User: The target is the copper chaperone CopZ from Bacillota: MEKQTFIVEGMSCNHCKNAVETAVGALPGVKTAEVDLAAKQLTVEFDASILSIARIKSAIEEQGYDVA

The starting binder is a nanobody: QVQLQESGGGLVQPGSSLRLSCAASGFTFSDHDMHWVRQAPGKGPEWVSIINERGTRTNYATSVKGRFSISRDNPSKTLYLQMNSLRPEDSAVYYCARERPYTPSDSDSIDDDFYRGQGTQVTVSS

Predicted complex (target, then binder):
Amino acid sequence: MEKQTFIVEGMSCNHCKNAVETAVGALPGVKTAEVDLAAKQLTVEFDASILSIARIKSAIEEQGYDVA
Amino acid sequence: QVQLQESGGGLVQPGSSLRLSCAASGFTFSDHDMHWVRQAPGKGPEWVSIINERGTRTNYATSVKGRFSISRDNPSKTLYLQMNSLRPEDSAVYYCARERPYTPSDSDSIDDDFYRGQGTQVTVSS
Repeated sequence: MEKQTFIVEGMSCNHCKNAVETAVGALPGVKTAEVDLAAKQLTVEFDASILSIARIKSAIEEQGYDVA
Repeated sequence: QVQLQESGGGLVQPGSSLRLSCAASGFTFSDHDMHWVRQAPGKGPEWVSIINERGTRTNYATSVKGRFSISRDNPSKTLYLQMNSLRPEDSAVYYCARERPYTPSDSDSIDDDFYRGQGTQVTVSS
């Protein structure tokens, strides 16, 4: 299991947090996906043997947000 | 102060199209993601769509995906929602919305998360 933190631009509300957590949490290999709104960060714990950082970034971007 | 003015609503038949507009002022429009939110009579607000500040990323509620298209024109400070293949369940007041600054709150309410304008009524009826 790896843990990675992503900076998510424009994410400033609970609706936005829930959208990102749900989308990333649905990816195969994700154990946890937790947003810190004050920091604009998503922290993901995942199985790096089946899920790439690039795929997690894509999932965030598909929700309409940019990843720093 | 944030000001949002929606327009373009109306009464249409099922299967019709409408294009909503939103004029924004009182903030730097190009620095903010923008949203559409709708509220049907007797229901809570429902999030509809997002577009990022540059207009290069979008997303939609499942109920409207493939039928609605969000766009923006940053020079004119205007947000749009193209609504195609309208259904009676799309009938609602539609609000142009900008995210409010984060506060430490337990609320998941759309009312607490967004600045909204006065809204424009869309009624889809045969």

Where does it sit?

Expert: Its CDR3 loop lies against target Ser12 through Cys16, where a loop enters a helix, and reaches target Leu37. Its CDR2 loop meets the target's acidic stretch from Glu61 to Asp66. All complexes here are modeled, and the binding outcomes are predicted from them rather than measured. Numbering is sequential along each chain, with no antibody scheme.

User: What does the binder mutation Asp113His do?

Expert: It is predicted to diminish binding. In CDR3, Asp113 rests against target Cys13 and hydrogen-bonds to the backbone of target His15. A carboxylate plausibly suits the exposed backbone amides at a helix start. The histidine variant cannot be placed reliably, so the starting design remains the parent sequence, on which the next step builds.

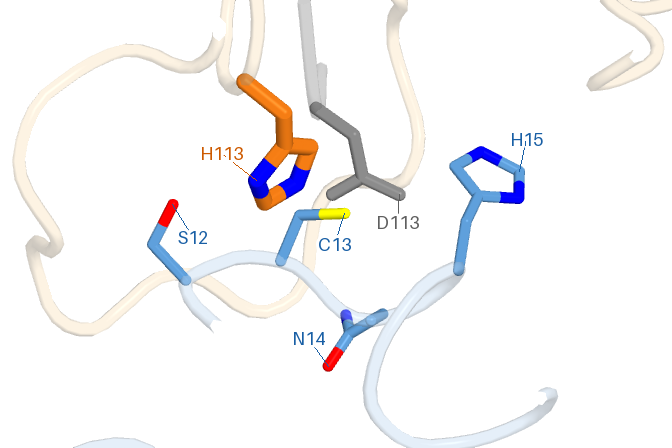
Asp113His, with the old side chain gray, the new one orange, and target Ser12 through His15 blue. Throughout, dashed lines are the polar contacts of just the one model drawn; a bond that most other predictions lack is treated as absent in the text.

User: And Glu99Asp/Asp113His?

Expert: This pair is also predicted to diminish binding. Glu99 in CDR3 hydrogen-bonds to target Ser12 and lies against target Cys13 and Cys16. The new contacts are uncertain, and Asp113His alone could explain the loss.

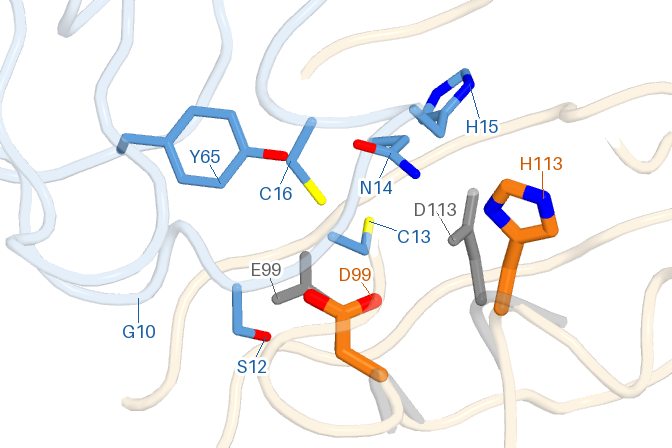
Glu99Asp/Asp113His overlaid on the parent's pose, near target Ser12, Cys13 and His15.

User: What about Arg57Phe/Asp113Met?

Expert: Predicted binding diminishes. Arg57 in CDR2 forms salt bridges with target Glu61 and Asp66. Phenylalanine cannot make these, and methionine lacks the carboxylate of binder Asp113. With no dependable model of the variant, either could be responsible.

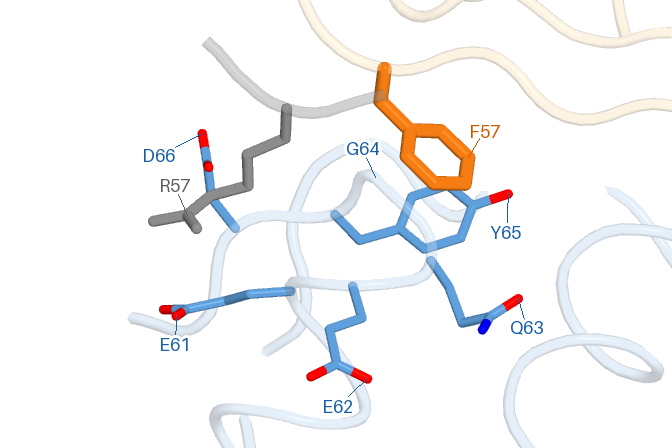
Arg57Phe beside target Glu61, Gly64 and Asp66.

User: How does Asp33Asn/Asp106Leu fare?

Expert: It is predicted to boost binding and becomes the parent sequence. In CDR1, Asp33 only grazes the target around Glu9 and Gly10, whereas Asn33 hydrogen-bonds to that glycine's backbone. Position 106 in CDR3 has no lasting contact before or after, while binder Asp108 and Asp113 gain hydrogen bonds to target Asn14. A neutral amide may suit the acidic surroundings of position 33, though neither mutation is tested alone.

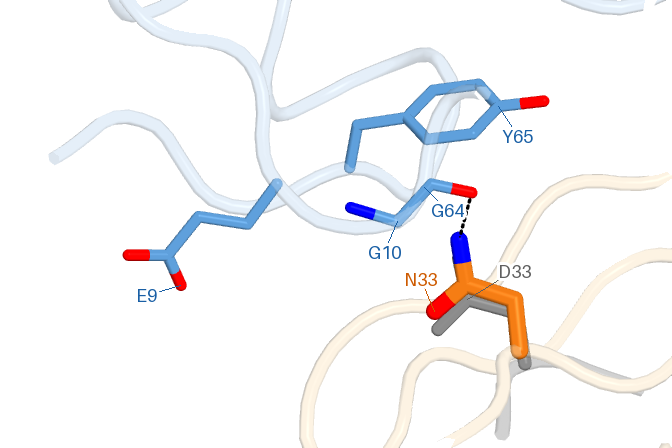
Asp33Asn beside target Glu9, Gly10 and Tyr65.

User: What happens with His35Ile/Tyr102Phe?

Expert: Binding is predicted to diminish sharply. His35 in CDR1 brushes target Tyr65, while Tyr102 in CDR3 leans on target Leu37 and shares a backbone hydrogen bond with target Ser12. Both mutations remove polar groups, but the variant's placement is unresolved, and the old contacts do not explain so large a loss.

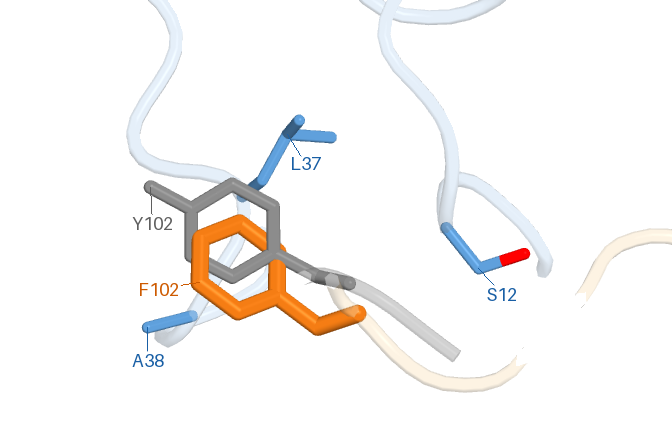
Tyr102Phe near target Ser12, Leu37 and Ala38.

User: And Asp108Tyr?

Expert: Predicted binding is essentially unchanged, so the parent sequence stays. Asp108 in CDR3 hydrogen-bonds to target Asn14, while tyrosine finds no stable contact. That bond appears dispensable.

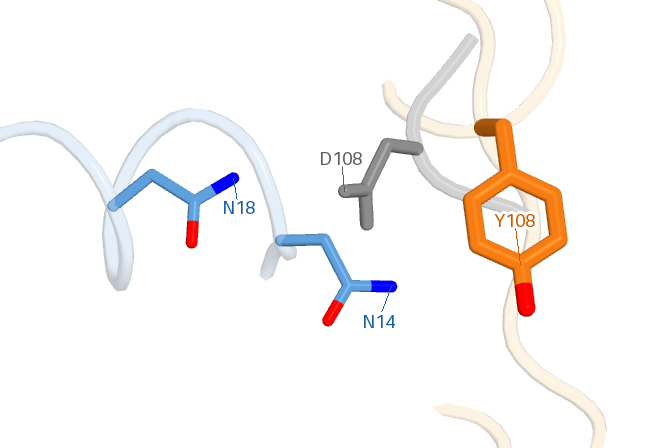
Asp108Tyr near target Asn14 and Asn18.

User: What does Glu99Trp/Phe114His do?

Expert: This step is predicted to diminish binding. In the parent sequence, Glu99 hydrogen-bonds to target Ser12 and Tyr65, and Phe114 in CDR3 rests on target His15. Tryptophan may crowd the site, or histidine may pack less well, but no trustworthy arrangement emerges to tell.

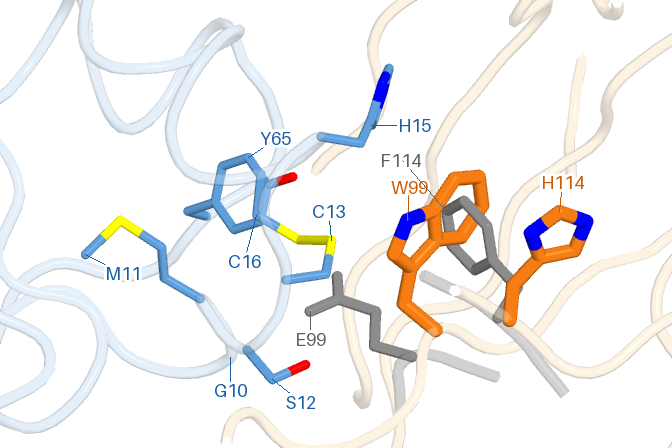
Glu99Trp/Phe114His with target Ser12, His15 and Tyr65.

User: How about Arg57Phe/Glu99His?

Expert: It is predicted to diminish binding greatly. The binder gives up both the arginine bridging target Glu61 and Asp66 and the carboxylate bonding to target Ser12. The new contacts are unclear, and the two effects cannot be separated.

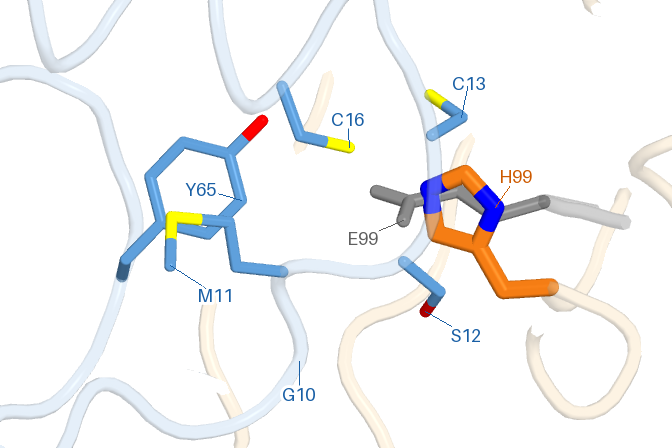
Glu99His among target Ser12, Cys13, Cys16 and Tyr65.

User: And Glu99Lys alone?

Expert: Predicted binding diminishes steeply, with no convincing placement. Lysine is longer, positive and unable to accept hydrogen bonds from target Ser12 and Tyr65 as glutamate can, so size or charge may be at fault.

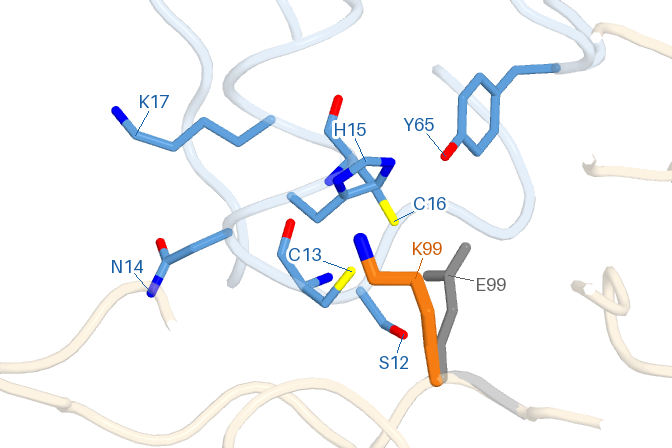
Glu99Lys overlaid on the parent's pose, near target Ser12, Cys16 and Lys17.

User: What comes of Arg57Tyr/Asp113Lys?

Expert: The pair is predicted to diminish binding severely. Tyrosine cannot keep the salt bridges to target Glu61 and Asp66, and lysine cannot accept hydrogen bonds from the backbone of target Asn14 and His15. Either might matter, though the variant's geometry is uncertain.

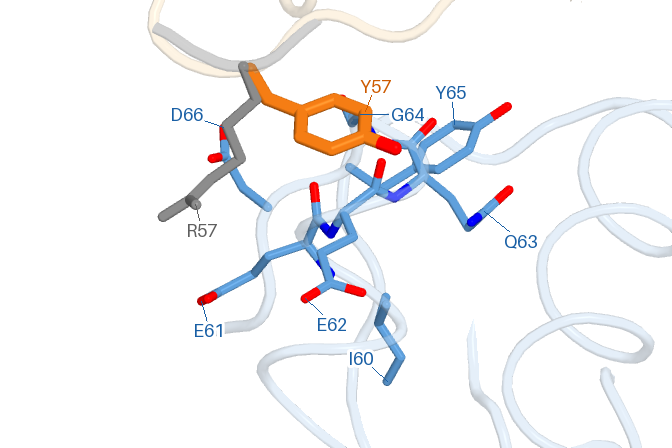
Arg57Tyr overlaid on the parent's pose, near target Glu61 and Asp66.

User: What about Glu99Ser?

Expert: It is predicted to boost binding and joins the parent sequence. Serine keeps a hydrogen bond to target Ser12 and contact with target Cys13, while giving up the bond to target Tyr65. A small, neutral hydroxyl may fit here without the cost of burying a charge.

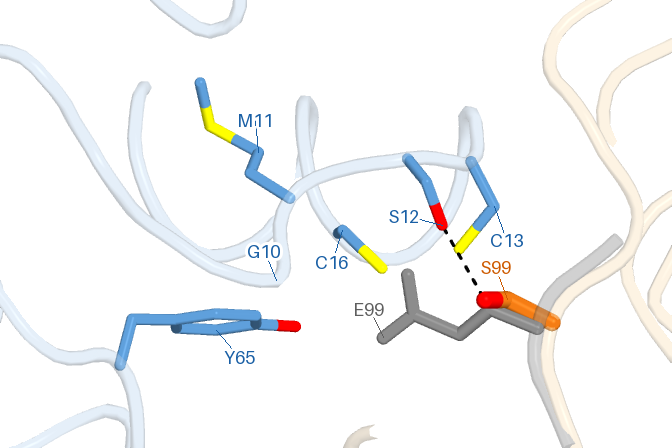
Glu99Ser among target Ser12, Cys13 and Tyr65.

User: And Ile50Leu/Tyr102His?

Expert: Binding is predicted to diminish sharply. Ile50 in CDR2 sits against target Gly64 and Tyr65, and binder Tyr102 against target Leu37. Altered branching and a smaller, more polar ring could each disturb that packing, but the variant is modeled too uncertainly to say.

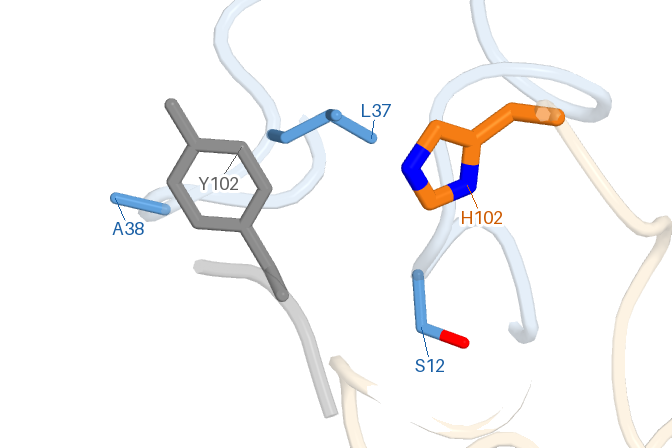
Tyr102His overlaid on the parent's pose, near target Ser12, Leu37 and Ala38.

User: How does Glu53Pro/Thr103Ser fare?

Expert: This step is predicted to boost binding, and both mutations carry forward. Glu53 in CDR2 lies near the like-charged target Glu9, whereas proline merely skims target Asp66. Position 103 in CDR3 makes no persistent contact either way. Target Ser12 loses its hydrogen bond to the backbone of binder Tyr102 and gains one to that of binder Arg100. Relief of repulsion is a plausible cause, although neither mutation is isolated.

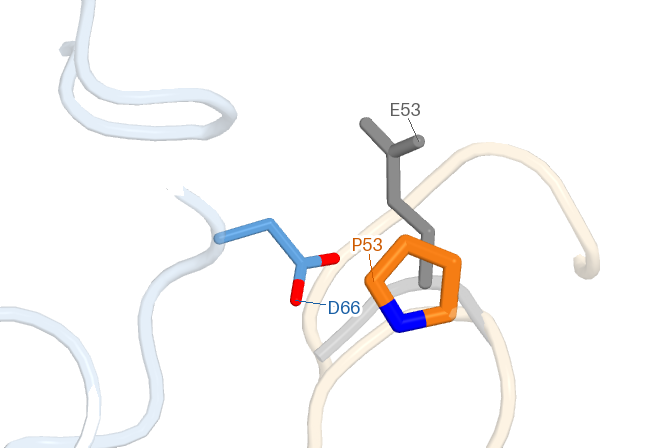
Glu53Pro near target Asp66.

User: What does Ser99Asp/Asp113His do?

Expert: It is predicted to diminish binding greatly. Binder Ser99 now touches the target only lightly, and aspartate there hydrogen-bonds to target Ser12. Binder His113 still bonds to target Asn14 but loses the backbone bond to target His15. That loss, or the charge returning to position 99, may outweigh the new contacts.

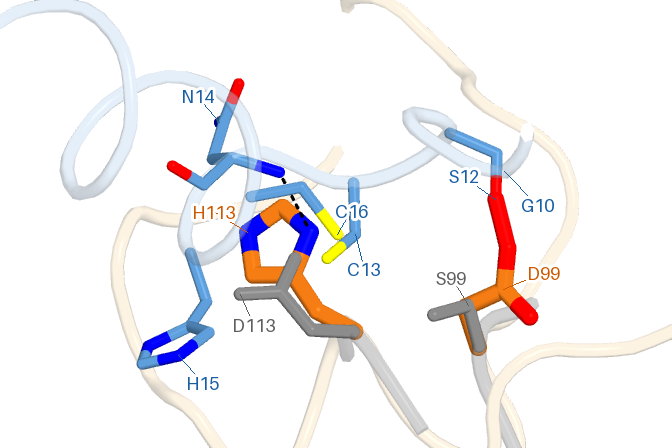
Ser99Asp/Asp113His with target Ser12, Asn14 and His15.

User: And Ser99Trp?

Expert: Predicted binding diminishes steeply. Tryptophan only grazes target Gly10 and Ser12, while binder Asp113 loses its bonds to the backbone of target Asn14 and His15, and framework Trp47 loses its hydrogen bond to target His15. The bulky ring seems to unsettle neighboring contacts that serine leaves intact.

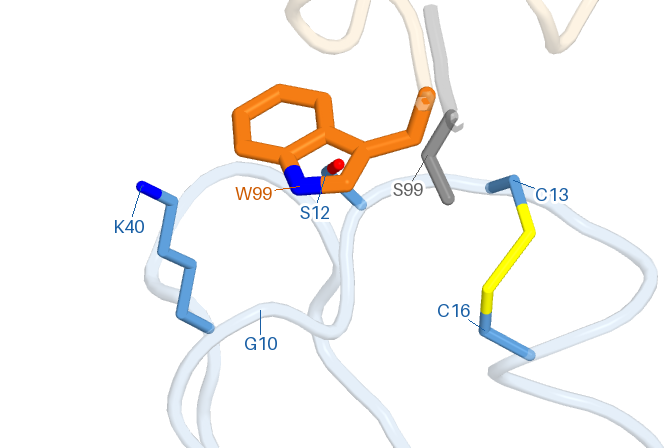
Ser99Trp near target Gly10, Ser12 and Cys13.

User: What about Thr58Pro/Tyr102Met?

Expert: Together they are predicted to diminish binding severely. Position 58 in CDR2 brushes target Glu62 before and after. Binder Tyr102 covers target Leu37 and Ala38, whereas methionine meets target Leu37 and Asn14, and the backbone bond to target Ser12 shifts from binder Arg100 to Met102. Losing the ring may hurt, or proline may strain the backbone; the contacts do not decide it.

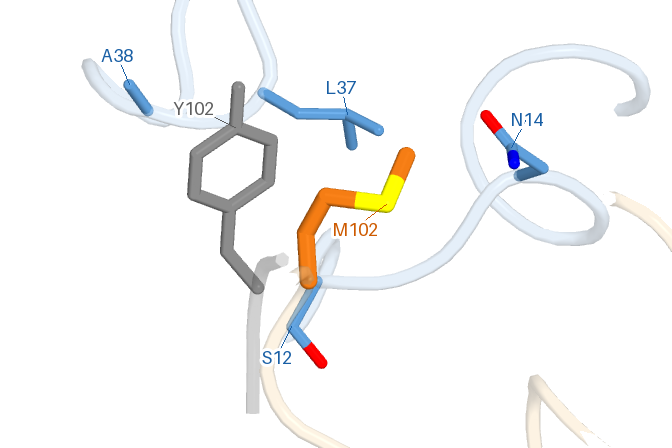
Tyr102Met with target Ser12, Asn14, Leu37 and Ala38.

User: And Asn33Pro/Asp113His?

Expert: This pair is predicted to diminish binding sharply. Binder Asn33 makes only glancing contacts in this parent sequence, and proline settles against target Gly10. Binder His113 lacks aspartate's bonds to the target backbone, and target His15 loses its hydrogen bond with binder Trp47 and its packing with binder Phe114, which shifts to target Cys13. Binder Arg100 also loses its bond to target Ser12. This fits the earlier cost of Asp113His, though proline may contribute.

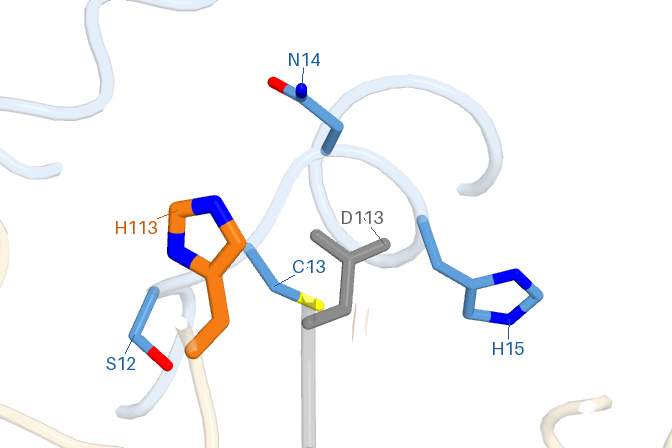
Asp113His beside target Cys13, Asn14 and His15.

User: Which design comes out best overall?

Expert: The one carrying Asp33Asn/Glu53Pro/Glu99Ser/Thr103Ser/Asp106Leu, which is predicted to bind far better than the start, with moderate confidence in its interface: QVQLQESGGGLVQPGSSLRLSCAASGFTFSDHNMHWVRQAPGKGPEWVSIINPRGTRTNYATSVKGRFSISRDNPSKTLYLQMNSLRPEDSAVYYCARSRPYSPSLSDSIDDDFYRGQGTQVTVSS

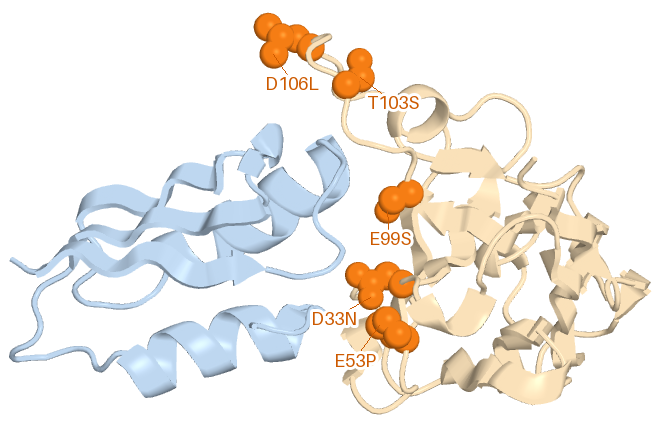
The final complex, with the target pale blue, the binder pale orange and the changed side chains as orange spheres.

User: What does this target want from a binder?

Expert: The predictions favor aspartate at binder position 113, facing the backbone of target Asn14 and His15, and a small, neutral, polar residue at binder position 99, near target Ser12. Single mutations support both preferences.

They also favor keeping binder Arg57 between target Glu61 and Asp66, binder Ile50 against target Tyr65, and the rings of binder Tyr102 and Phe114 on target Leu37 and His15, though this evidence comes from paired mutations. Binder Trp47, Asn52 and Asn59 hydrogen-bond to target His15, Asp66 and Gln63 respectively, but remain untested.

Neutral residues appear preferable to acids at binder positions 33 and 53, near target Glu9, again on paired evidence. The changes to avoid, by these predictions, are bulk or positive charge at binder position 99 and loss of the charged anchors at 57 and 113.